# Mutating a nanobody against an ester cyclase

The target was an ester cyclase from Actinomycetes: MNNRARAAALAVFDAINTGELSGLDDLVTEDFVDHGSPFPLPPGPAGYRQVLTFVHHVLGIRYTIDDIFDTDDRVVVRATATGVGVDTIHGPGTEGKSYQMTTVHIYRTEGSLLAEHWGVRDELGARIQLGSLPAPDPGAFANAPQGA

The starting nanobody was: QVQLQESGGGLVQAGGSLRLSCAASGRTFSTKIMGWFRKAPGKEREFVAAIVLGFGVTYYADSVKGRFAFSRDNAKNTVYLQMNSLKPEDTAVYYCVALEDYDIDLFRKGEEVYWGQGTQVTVSS

Backbone model:
Amino acid sequence: MNNRARAAALAVFDAINTGELSGLDDLVTEDFVDHGSPFPLPPGPAGYRQVLTFVHHVLGIRYTIDDIFDTDDRVVVRATATGVGVDTIHGPGTEGKSYQMTTVHIYRTEGSLLAEHWGVRDELGARIQLGSLPAPDPGAFANAPQGA
Amino acid sequence: QVQLQESGGGLVQAGGSLRLSCAASGRTFSTKIMGWFRKAPGKEREFVAAIVLGFGVTYYADSVKGRFAFSRDNAKNTVYLQMNSLKPEDTAVYYCVALEDYDIDLFRKGEEVYWGQGTQVTVSS
């Protein structure tokens, strides 16, 4: 049971939602590693602040927490992300549109602090909602032209 | 500093319902967890229920689980506790409690928390 690390994870998600990231130094280890970043980061709170600034300001992502639990050395968060389309990231024609996607976040803990982060996101669902990828259509396989 | 004002207490017959409310004012942006403790005559204050603001994660004491529930209308720094199927042993002064931290264990212990004035709930048979 690691209630302090669970509290730290909740504080991170609050910080992402508000954009007030100055408190990360008190929430993550000095050698913190984020494995989910789409670009290279320095270690520790500086790197996490950099990617979370991107998440909040560029992607416009806001989280609703759907489930949270912990073990002695892990905190797991299942959350729904609501974000906005960005043409250079999601493809042309996505700007101004929004999406919802399920995300899962796993933190390795060291005492009361978060030490590592793995994030998994439903990017396929997001791109389908934004119109940059087609949704699978089961009828399309039944109606596909034979030998066209 | 946050100030807490309870309302909704009163006298009710066993099996009845009451809805407690707690309005937070003052320094409310720092409040992370709100909830309720109760004090019955001859007993220590005990944890009843808590909700993590902004996320809706809830915790209940075993003695009230399934009978008490937070209402979904938690706008404007007010939380509501619906108390159904009330029993005489629920008779107590109910205190709204707030914590400026996400640590539910601090909340359950009543440590580092802010307390309201209390509202009397009396359940008669």

All structures here were computed, so every effect on binding is a prediction rather than a measurement.

## CDR3 and the target's N-terminus

The first mutant combined D103→E and D105→N in the nanobody's CDR3, and was expected to reduce affinity. In the starting baseline, D103 formed a salt bridge with target R4, and D105 hydrogen-bonded to target N3. The mutant could not be placed reliably on the target, so its contacts were unknown.

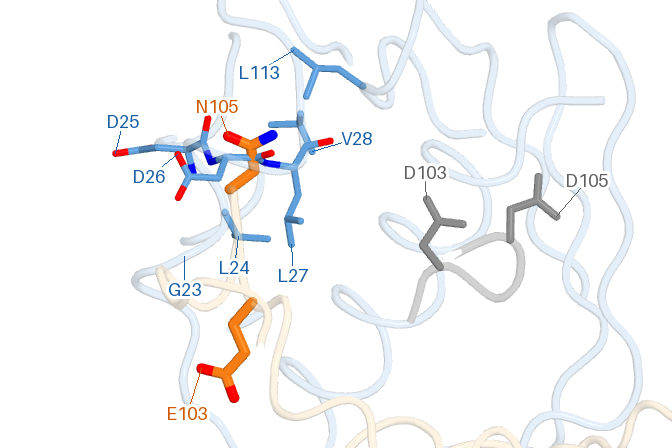
D103→E and D105→N overlaid on the baseline pose, with old side chains gray, new ones orange and target residues, including G23 to V28, blue. The close-ups each come from a single predicted structure, whose polar contacts are dashed; the text goes by what most predictions agree on, which may be fewer bonds.

D105→N alone was predicted to be harmless, though it was not adopted. Asparagine kept the hydrogen bond and packing with target N3, suggesting that this position did not need a charge. Elsewhere, binder F55 lost contact with target L10.

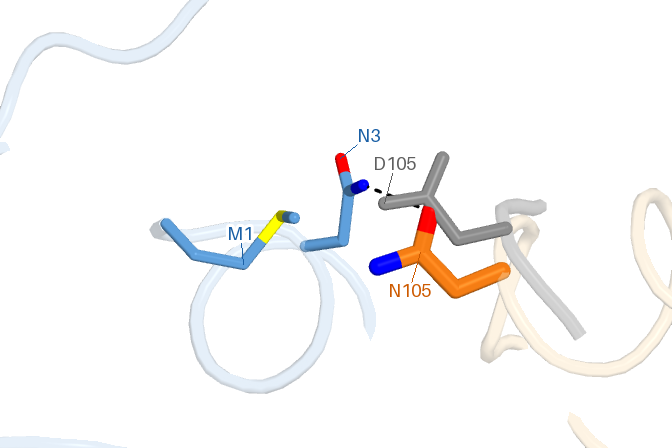
D105→N beside target M1 and N3.

With D101→G, the modelled interface deteriorated. Binder D101 had made its own salt bridge to target R4, and the mutant had no dependable binding pose. Glycine removes the charge and loosens the backbone, and either could have mattered.

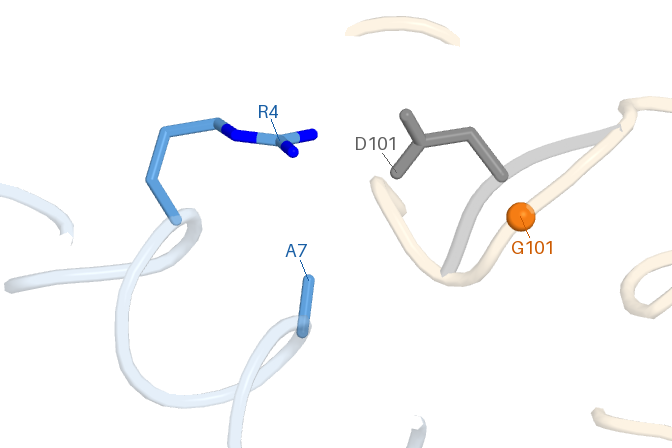
D101→G overlaid on the baseline pose, near target R4 and A7.

## CDR2 and CDR3 along the helix

F55→K, in CDR2, was predicted to be harmful. The phenylalanine had rested against L10, F13 and D14 on the target's helix and I65 on a strand. Lysine might have paired with D14, but no clear pose emerged, probably because this mostly hydrophobic patch suited a ring better than a charge.

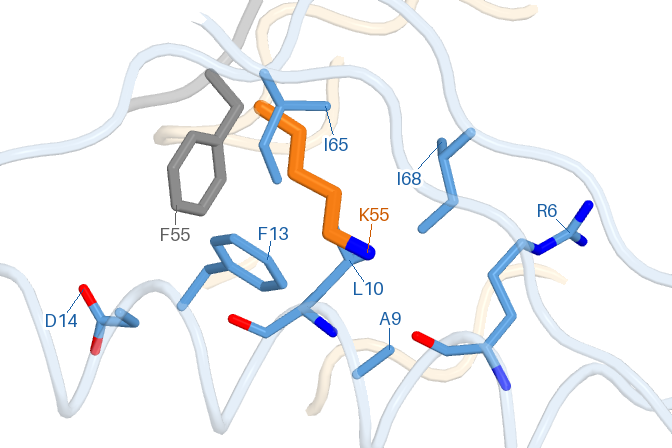
F55→K overlaid on the baseline pose, among target L10, F13, D14 and I65.

D103→E by itself was expected to reduce affinity. Glutamate kept the charge that aspartate had offered target R4, yet the nanobody's placement became uncertain. One extra methylene may have spoiled the salt bridge's geometry. This also made D103→E the likely culprit in the first mutant.

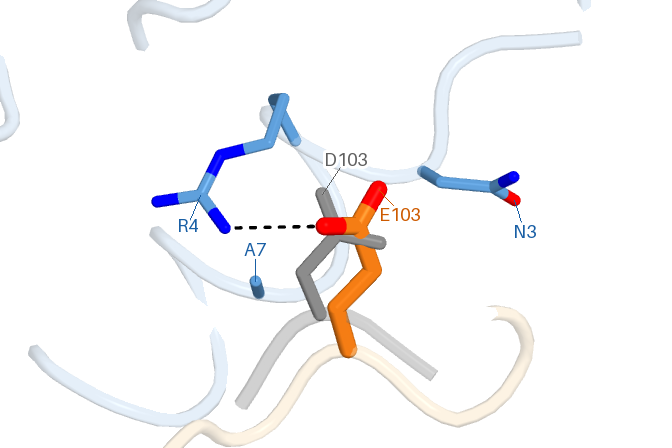
D103→E with target N3, R4 and A7.

The predicted effect of I104→T was negative. Binder I104 had only grazed target N3 and R6, so its contacts did little to explain why the mutant lacked a convincing pose.

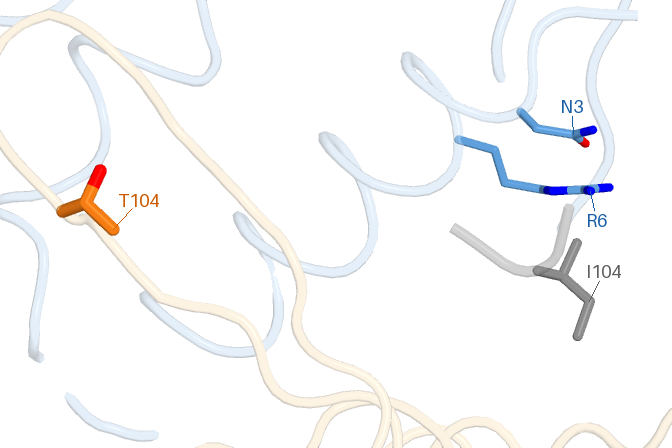
I104→T overlaid on the baseline pose, near target N3 and R6.

Y102→N made the modelled interface deteriorate. The tyrosine had lain along target A7, L10, A11 and D14, where the small alanines leave room for a ring. Asparagine gave no reliable pose and was probably too small and polar to cover that surface.

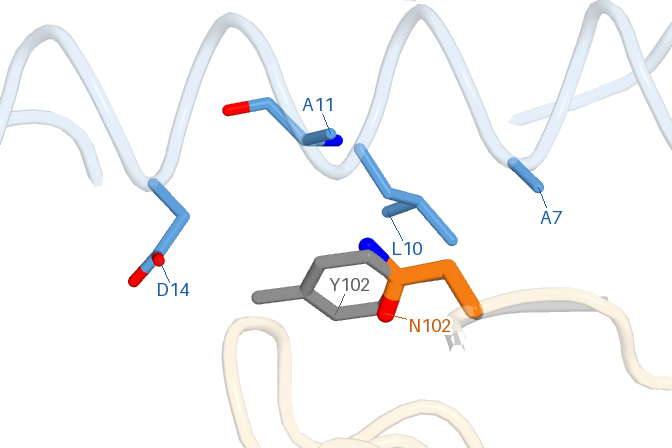
Y102→N overlaid on the baseline pose, against target A7, L10, A11 and D14.

Together, F55→Y and I104→L were predicted to be harmful. Both are conservative mutations, but the complex became poorly defined. A hydroxyl may have been unwelcome near target F13 and I65, or leucine's different branching may have disturbed CDR3; the two effects could not be separated.

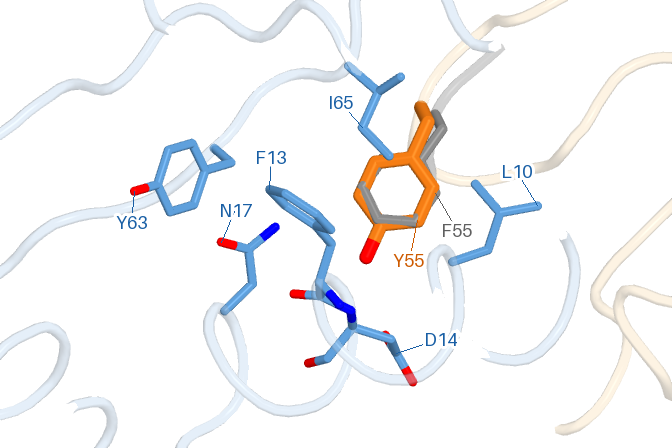
F55→Y among target L10, F13, Y63 and I65.

Pairing F55→E with D105→E was expected to reduce affinity. The first put an acid where the ring had met hydrophobic residues and target D14, and the second lengthened the side chain bonded to target N3. Lost packing and charge repulsion were plausible causes, though there was no trustworthy pose to check.

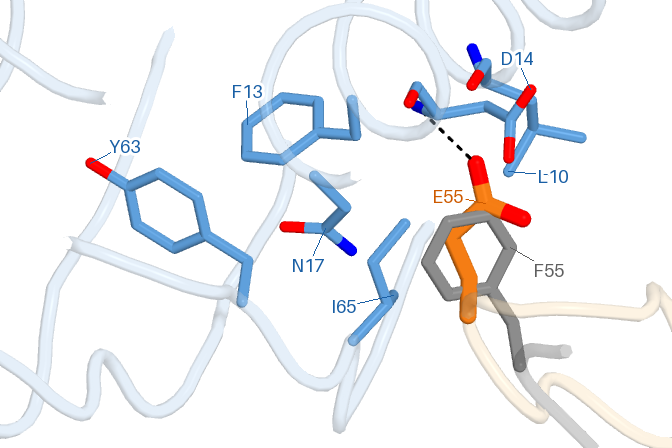
F55→E with target L10, F13, D14 and I65.

For F55→D with Y102→H, the predicted effect was negative. Both original rings had touched target L10 and D14, and neither replacement could be positioned with confidence. Histidine is still aromatic, whereas aspartate brings a short, charged side chain to a greasy patch, making it the more drastic change.

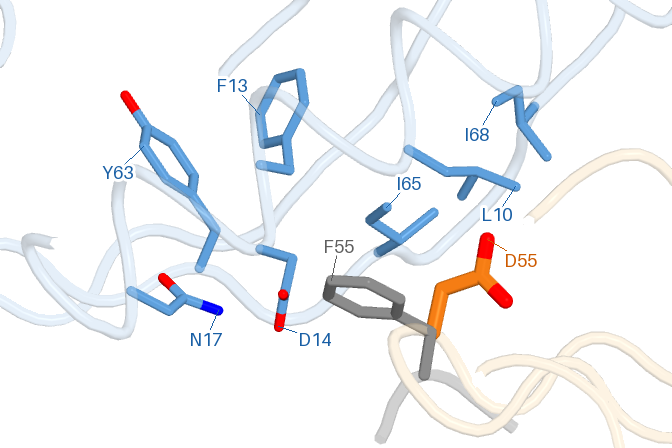
F55→D overlaid on the baseline pose, near target L10, F13, D14 and I65.

Y59→Q with D103→W was predicted to be harmful, leaving the starting design as the baseline. Binder Y59 had merely brushed target R6, while D103 had made a salt bridge to R4 that tryptophan cannot form. That loss seemed the likelier reason for the unresolved pose, although neither mutation was tested alone.

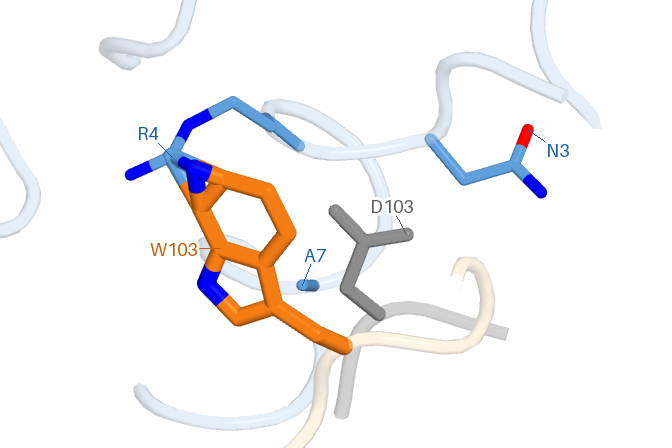
D103→W beside target N3, R4 and A7.

## Around target D14

With G54→M, the modelled interface improved. Glycine had made no lasting contact, whereas methionine reached from CDR2 to lie against target D14 and N17. Its long, flexible side chain probably helped by covering more of the helix. This mutant became the baseline.

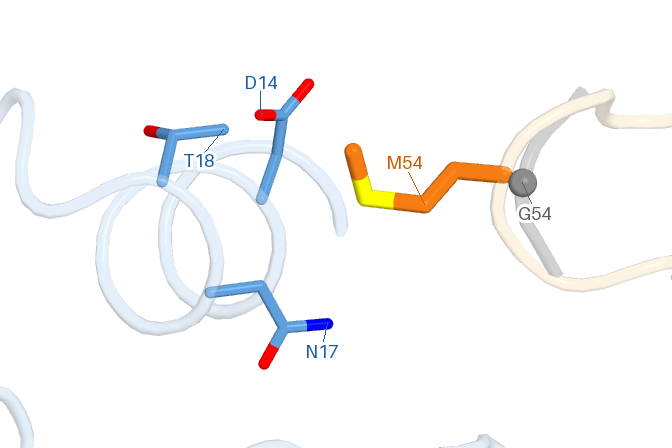
G54→M with target D14, N17 and T18.

Adding I33→L and Y102→H was expected to enhance affinity greatly, and both were carried forward. Binder position 33 made no steady contact before or after. Histidine did what tyrosine had done in the baseline, lying along target A7, L10, A11 and D14 and hydrogen-bonding to D14.

The differences appeared elsewhere: binder K32, V57 and Y59 gained packing against target D14, I68 and R6, respectively, while F55 lost its contact with target L10. A smaller ring or a shift within the nanobody may have let the loops settle differently, but neither mutation could be credited alone. The result also suggested that F55→D had been the problem in the earlier pairing with Y102→H.

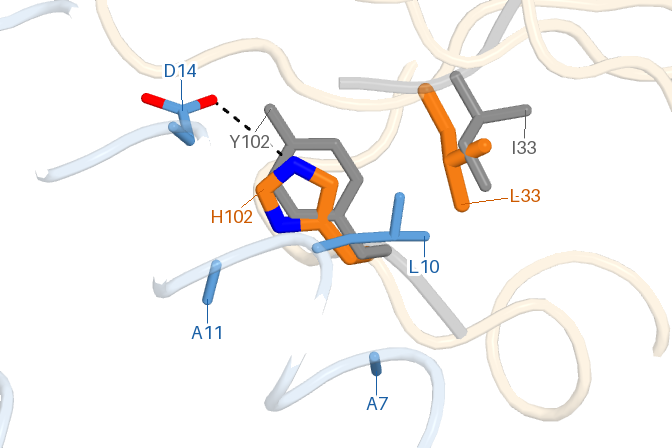
Y102→H and I33→L, shown with target A7, L10, A11 and D14.

## Target R4 and the nanobody's loops

D103→S was predicted to be very harmful. Aspartate had both nestled against target R4 and paired with its charge. Serine can hydrogen-bond but cannot form a salt bridge, which may explain why no well-defined complex emerged.

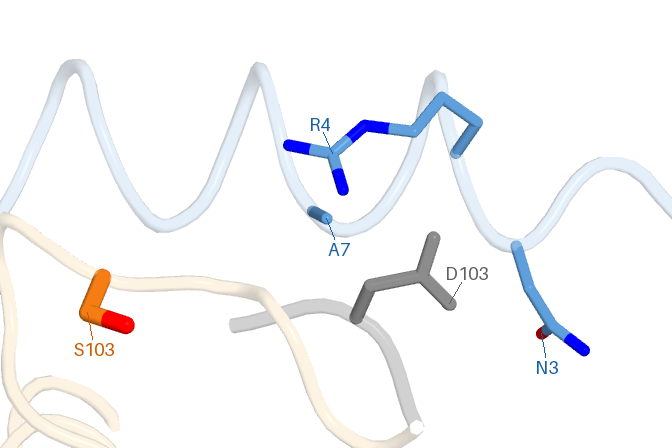
D103→S overlaid on the baseline pose, near target N3, R4 and A7.

The predicted effect of F29→S with L53→T was positive, and both joined the baseline. Neither binder position touched the target consistently, before or after, so contacts did not explain the gain. Both mutations replaced a hydrophobic side chain with a smaller polar one, perhaps altering how CDR1 and CDR2 sat.

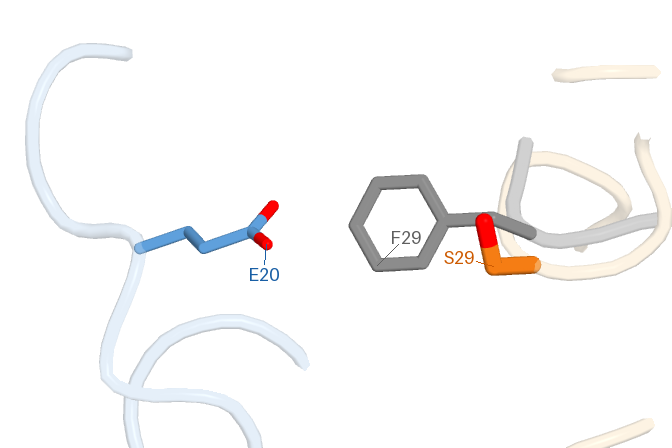
F29→S, shown with target E20.

With M54→S and D103→L, the modelled interface deteriorated sharply, leaving no credible pose. Serine lacks the reach that had brought methionine to target D14 and N17, and leucine resembles aspartate in shape but offers target R4 no charge. Either loss could have contributed.

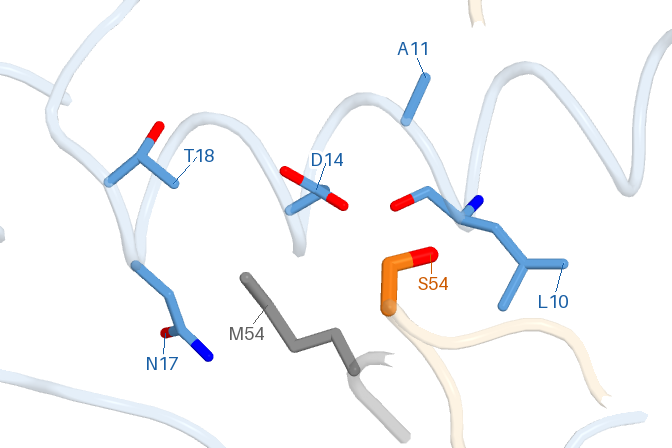
M54→S overlaid on the baseline pose, near target D14, N17 and T18.

F55→Y with D103→Y was expected to reduce affinity substantially. The baseline residues had touched target F13, D14 and I65 and formed a salt bridge to R4, respectively; the tyrosines' contacts could not be established. Every other replacement at either position had also been part of a poorer mutant, so both were suspect.

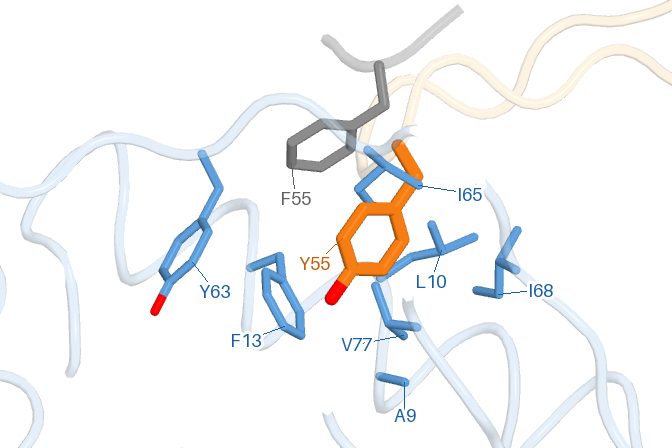
F55→Y overlaid on the baseline pose, among target F13, Y63, I65 and I68.

## The interface as a whole

The best design carried F29→S, I33→L, L53→T, G54→M and Y102→H. Its interface was modelled with confidence and predicted to be far better than the starting one.

Its sequence was: QVQLQESGGGLVQAGGSLRLSCAASGRTSSTKLMGWFRKAPGKEREFVAAIVTMFGVTYYADSVKGRFAFSRDNAKNTVYLQMNSLKPEDTAVYYCVALEDHDIDLFRKGEEVYWGQGTQVTVSS

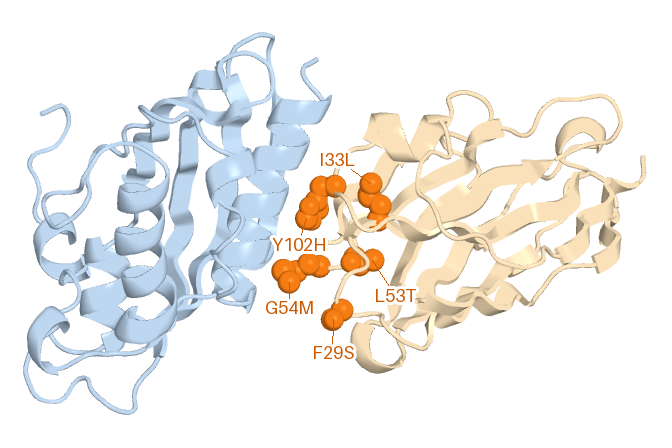
The final complex, with the target pale blue, the nanobody pale orange and side chains that differ from the start as orange spheres.

The predictions favored a binder that follows the target's N-terminal helix. At one end, binder D101 and D103 both formed salt bridges with target R4, while I104 and a short hydrogen-bonding residue at 105, aspartate or asparagine, met target N3. Binder Y59 hydrogen-bonded to target R6.

Farther along, the models favored an aromatic ring at binder position 102 over target A7, L10 and A11, with histidine alongside L33 in the best design. Target D14 took a hydrogen bond from that ring and a salt bridge from binder K32. In CDR2, methionine at 54 extended coverage to target N17, phenylalanine at 55 covered F13 and I65, and valine at 57 met I68.

The predictions argued against replacing binder D103, even with glutamate, and against glycine at 101, asparagine at 102, threonine at 104 or a charge at 55. Tyrosine at 55 appeared only in double mutants, but both were predicted to be harmful, leaving phenylalanine the better-supported choice.